Q: The target is a bacterial DUF4037 domain-containing protein.

Target sequence: MKNFRLLTGNLPSYDKQILKALNRGDLVSVNHRISAFIESYFDIIFAVNELTHPGEKRMIDYAKEHAKFLPKDFEENMNELLSSIGSNINDVENNLKTIIKNLEDII

Starting minibinder: SIERAYKVLKYFLKRDDEFIKENIAYIVFQVLKKRNLPRYFEVLKDEYKDDEIFTELIEEFIEEIEEEDN

All structures and outcomes here are model predictions, untested by experiment.

Would arginine in place of the binder's Lys34 tighten or loosen the grip on the target?

A: Loosen it, by prediction. Lys34 forms a salt bridge with the target's Glu104. Arginine keeps that bridge and also pairs with neighboring Asp105, so the contacts don't explain the loss.

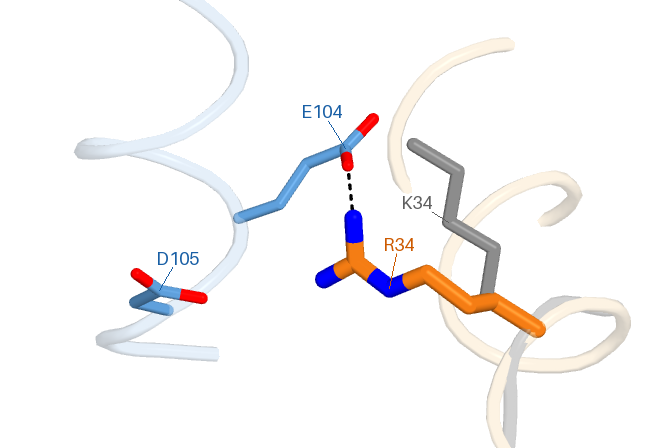
Arginine (orange) in place of the binder's Lys34 (gray), with target Glu104 and Asp105 (blue). Only one of the repeated predictions is pictured each time, with dashes for its possible hydrogen bonds; the text counts only contacts that most of the models share.

Q: Tell me what serine in place of the binder's Glu60 does to affinity.

A: It lowers predicted affinity sharply. Glu60, in helix 4, rests against target Leu11, and with serine the complex can't be modelled reliably. Serine may be too short to reach this target loop.

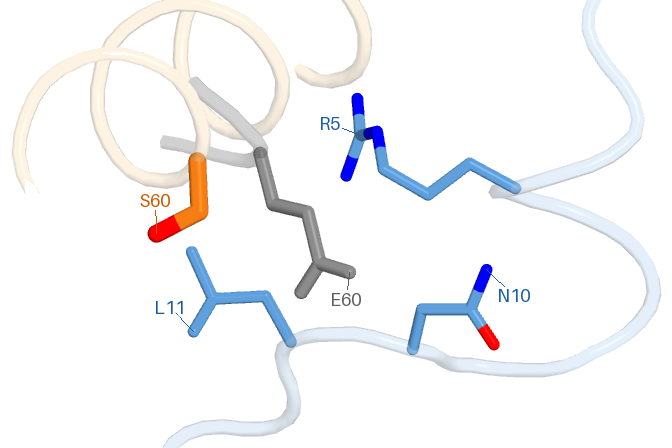
Serine in place of Glu60, overlaid on the parent's pose, with target Arg5, Asn10 and Leu11.

Q: Does binding survive leucine in place of the binder's Lys7 intact?

A: Yes, and it is predicted to improve, making this variant the parent. Lys7, in helix 1, both touches target Glu50 and pairs with its charge. Leucine keeps only the packing, which suggests that nonpolar contact matters more here than the salt bridge.

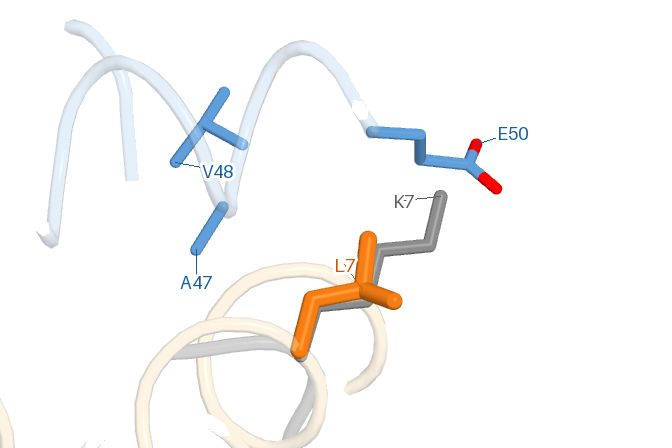
Leucine in place of Lys7, with target Ala47, Val48 and Glu50.

Q: Good or bad for binding: tryptophan in place of the binder's Ala5, with leucine in place of Ile20?

A: Very bad, as modelled. In the parent, Ala5 grazes target Ile107, while Ile20 sits against target Ala36, Glu39 and Ser40. The variant has no dependable pose. Tryptophan's bulk or leucine's different branching could be responsible.

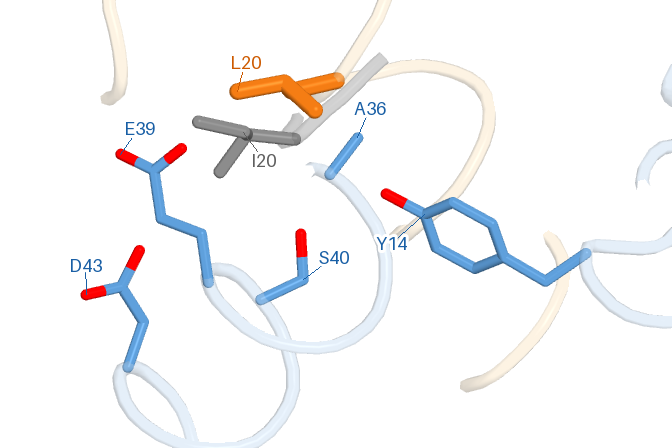
Leucine in place of Ile20, with target Ala36, Glu39 and Ser40.

Q: Which way does binding move with isoleucine in place of the binder's Glu64?

A: Downward: predicted binding deteriorates. Glu64 gives up a salt bridge with target Arg5, and isoleucine leans on target Leu11 instead. The pose shifts too, leaving the binder's Glu3 near the like-charged target Glu50, which may contribute.

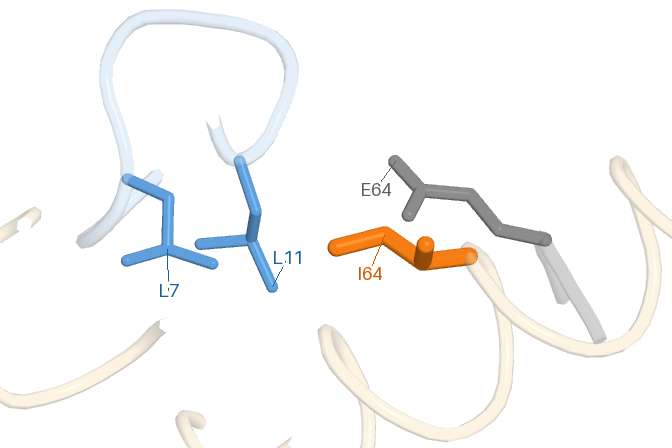
Isoleucine in place of Glu64, with the parent overlaid on the new pose, near target Leu7 and Leu11.

Q: Gain, loss or no change from valine in place of the binder's Glu18, plus methionine in place of Ile27?

A: A predicted loss. Valine finds target Phe4, where Glu18 has no lasting partner. Methionine extends position 27's contacts beyond target Ile44 and Leu103 to include Tyr14 and Ile100. However, the binder's Ile20 and Ile24 lose interactions with target Ser40, so the extra reach may disturb the seating of helix 2. Neither substitution can be singled out.

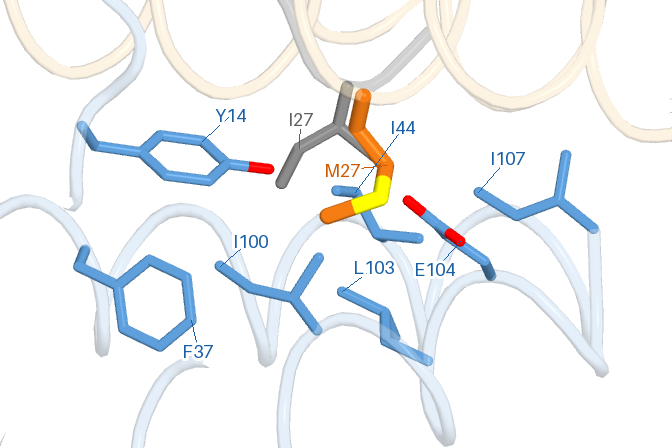
Methionine in place of Ile27, with target Tyr14, Ile44, Ile100 and Leu103.

Q: Would arginine in place of the binder's Glu3, with glutamate in place of Phe19, tighten or loosen the grip?

A: Tighten it, the prediction says, and this becomes the parent. Position 3, previously without a steady contact, forms a salt bridge with target Glu50. Phe19 lies against target His32 and Arg33, whereas glutamate hydrogen-bonds to the histidine and pairs with the arginine. Both substitutions complement nearby charges, but the pose also moves and their separate contributions are unknown.

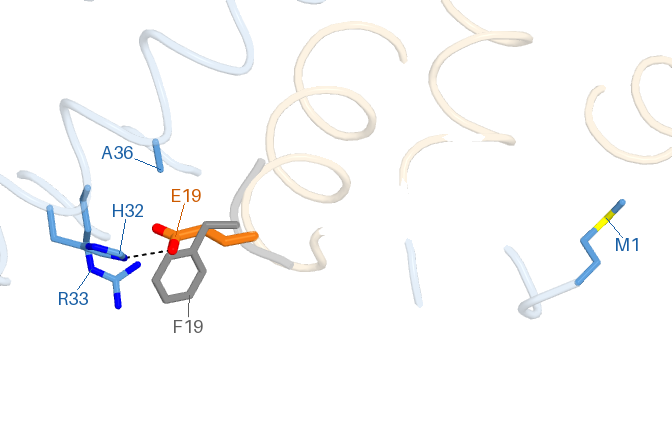
Glutamate in place of Phe19, with target His32, Arg33 and Ala36.

Q: What happens to affinity with isoleucine in place of the binder's Glu64 and asparagine in place of Asp69?

A: Predicted affinity rises, and both are carried forward. Position 64 trades hydrogen bonds with target Thr8 and the Arg5 backbone for nonpolar contact with target Leu11, which the binder's Phe29 now meets too. Position 69 makes no steady contact either way. The same isoleucine hurts the earlier parent, so the difference may lie in the changed background or in the asparagine.

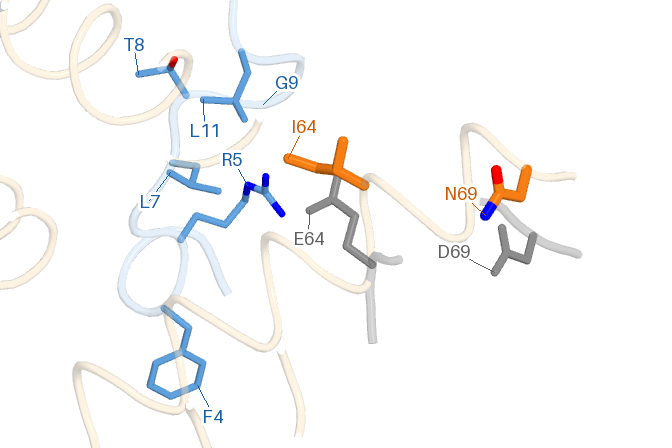
Isoleucine in place of Glu64 and asparagine in place of Asp69, with target Arg5, Thr8 and Leu11.

Q: Does binding hold up with glutamine in place of the binder's Ile20 and isoleucine in place of Ala25?

A: No, it weakens greatly in the model. Polar glutamine only brushes the target helix that Ile20 sits against, and the backbone hydrogen bond to target Ser40 disappears. Isoleucine at 25 reaches target Phe4, where alanine hardly meets the target. Losing Ile20's fit is a plausible cause, though it isn't isolated.

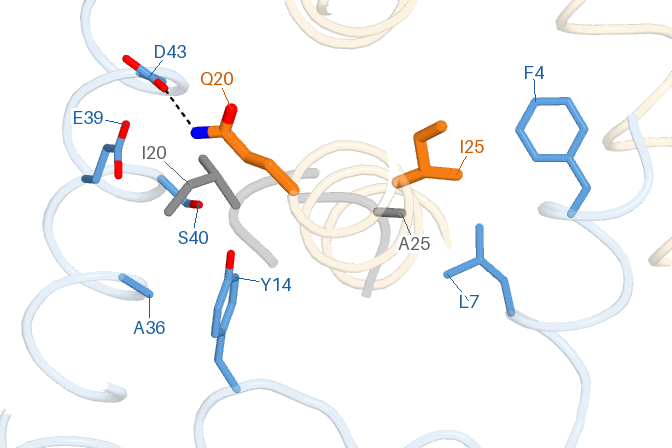
Glutamine in place of Ile20 and isoleucine in place of Ala25, with target Phe4, Glu39 and Ser40.

Q: Is leucine in place of the binder's Ile27 good or bad for binding?

A: Bad, by a wide predicted margin. Leucine keeps target Ile44 and Ile100 but exchanges Tyr14 and Leu103 for Phe37 and Ser40. The two side chains are equal in size and similarly hydrophobic, so this pocket seems to select for shape.

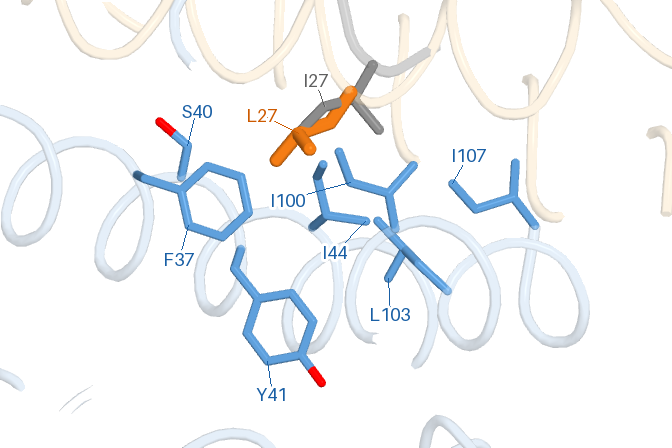
Leucine in place of Ile27, with target Phe37, Ser40, Ile44 and Ile100.

Q: Indicate the direction of any change with tyrosine in place of the binder's Ile27 and tryptophan in place of Glu56.

A: Steeply downward, by prediction. Tyrosine hydrogen-bonds to the backbone of target Ile100 but loses Tyr14 and Leu103, and the pose shifts. Position 56 skims the target's N-terminal loop before and after. The tyrosine ring may fit the pocket poorly, although tryptophan could share the blame.

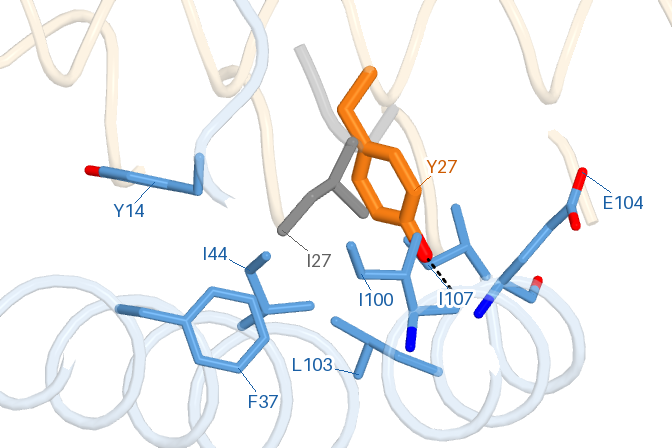
Tyrosine in place of Ile27, with target Tyr14, Ile100, Leu103 and Glu104.

Q: Gain, loss or no change from valine in place of the binder's Arg4, with aspartate in place of Tyr11?

A: A large predicted loss. Arg4 lies along target Val48, Phe69, Ile106 and Ile107 and hydrogen-bonds to the Ile106 backbone; the shorter valine retains only Val48 and Ile107. Tyr11 hydrogen-bonds to target Asp43, whereas aspartate brings a like charge close to it. Either could hurt, and the pose moves.

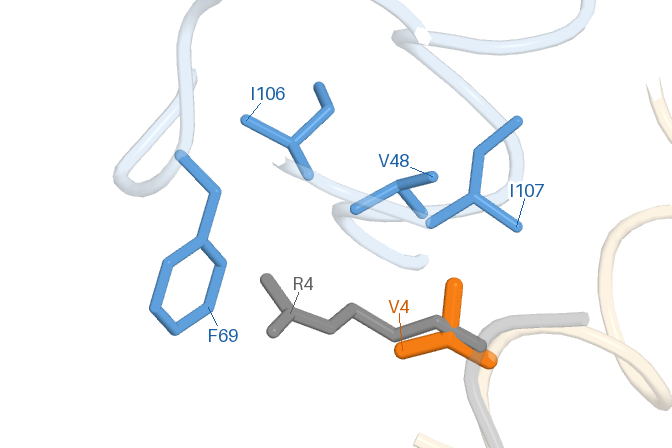
Valine in place of Arg4, with target Val48, Phe69, Ile106 and Ile107.

Q: Would arginine in place of the binder's Glu60 tighten or loosen the grip?

A: Loosen it considerably, as computed. In this parent, Glu60 hydrogen-bonds to the backbone of target Leu6 and Leu7; arginine merely touches that Leu7. A carboxylate can accept hydrogen bonds from backbone NH groups, which arginine cannot. Together with the serine result, this suggests that both reach and acceptor chemistry matter.

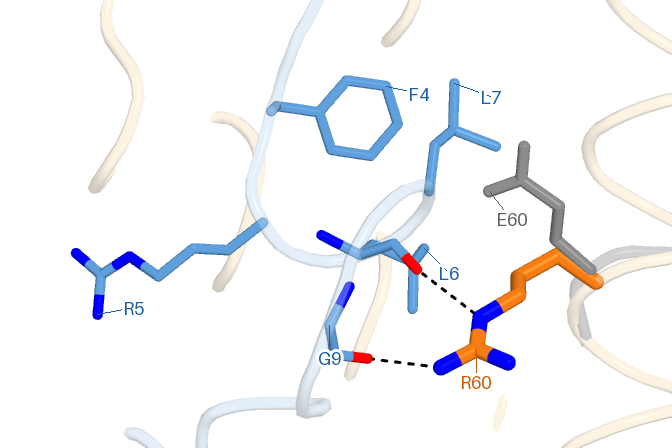
Arginine in place of Glu60, with target Arg5, Leu6 and Leu7.

Q: Tell me what methionine in place of the binder's Arg4 does to affinity.

A: It lowers expected affinity drastically, and no trustworthy pose emerges. Methionine is long, but like valine it cannot donate arginine's hydrogen bond to the target's Ile106 backbone. Hydrophobic contact alone seems insufficient here.

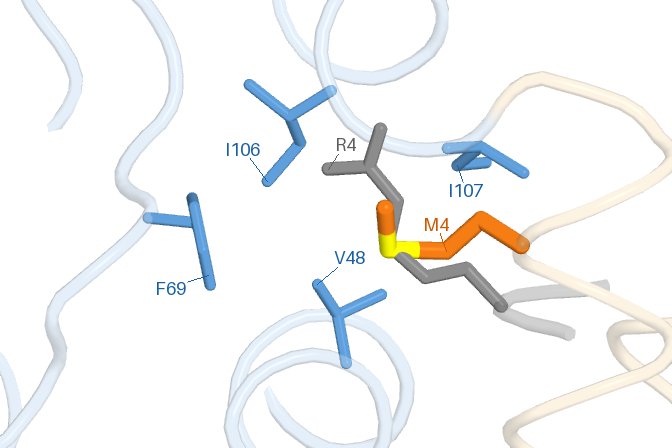
Methionine in place of Arg4, with target Val48, Phe69, Ile106 and Ile107.

Q: Does binding survive leucine in place of the binder's Ala5?

A: Yes, and predicted binding improves, so this is the new parent. Leucine settles against target Ile107, which alanine scarcely reaches, and the binder's Val8 joins it, although Val31 loses that contact. A moderately larger nonpolar side chain probably fills spare room.

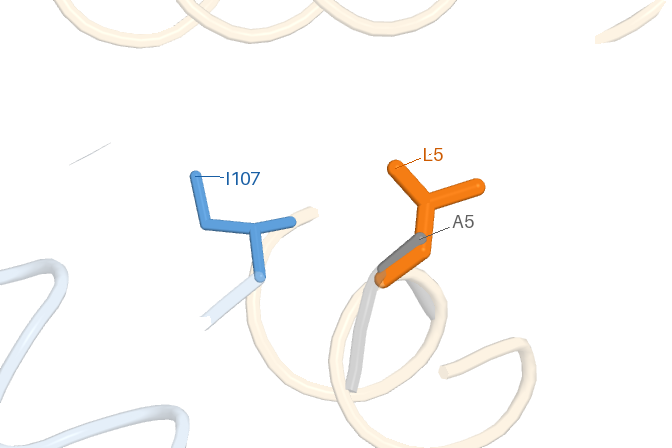
Leucine in place of Ala5, with target Ile107.

Q: Good or bad for binding: glycine in place of the binder's Ile53?

A: Very bad, by prediction. Ile53 rests on target Leu6, and glycine has no side chain to do so. The binder's Glu22 and Tyr26 also lose contact with target Pro12. Glycine may destabilize helix 4 as well.

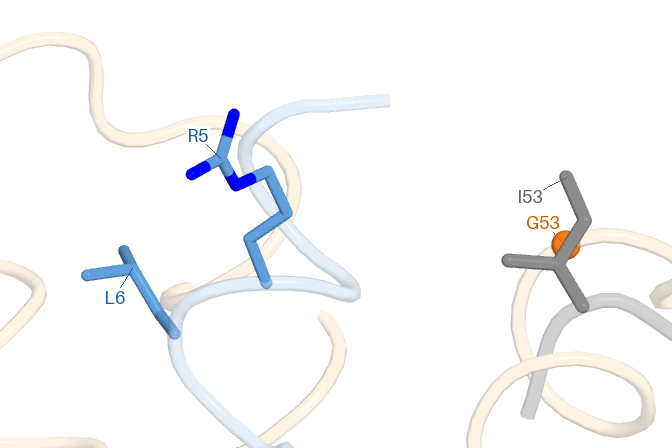
Glycine in place of Ile53, with target Arg5 and Leu6.

Q: Which design is best overall?

A: The variant carrying Arg3, Leu5, Leu7, Glu19, Ile64 and Asn69. It is predicted to bind far better than the starting design, with a confidently modelled interface.

Final sequence: SIRRLYLVLKYFLKRDDEEIKENIAYIVFQVLKKRNLPRYFEVLKDEYKDDEIFTELIEEFIEIIEEENN

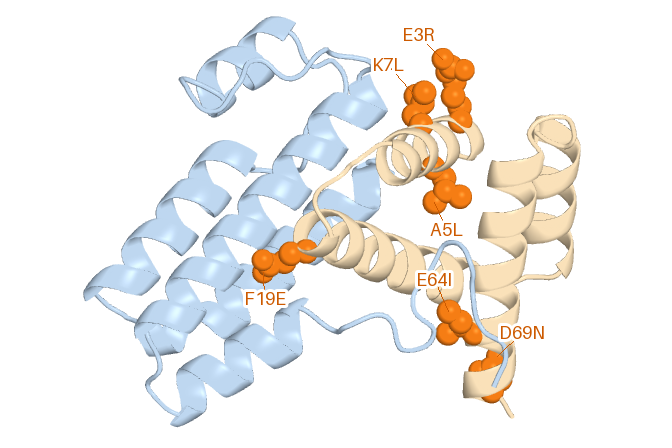
The final complex, with the target pale blue, the binder pale orange and the substituted side chains as orange spheres.

Q: What does this target want from a binder?

A: In binder helix 1, the predictions favor arginine at 4, combining packing with a backbone hydrogen bond near the target's C-terminus, and leucines at 5 and 7 against target Ile107 and Val48. Arg3 near target Glu50 and Glu19 near target His32 are favored as a pair. Binder helix 2 does best with isoleucine at 27, in the pocket of target Tyr14, Ile44 and Leu103, and with Lys34 facing target Glu104. Ile20 and Tyr11 also look worth keeping, though neither is varied alone. In helix 4, the target's N-terminal loop favors a hydrophobic side chain at 53 and glutamate at 60 to bond with its backbone, while the value of Ile64 depends on context.

The predictions argue against reshaping position 27, stripping the side chain from 53, or removing the hydrogen-bonding groups at 4 and 60. They also caution against placing acids beside target Asp43 or Glu50, and against assuming that an added contact means a better binder.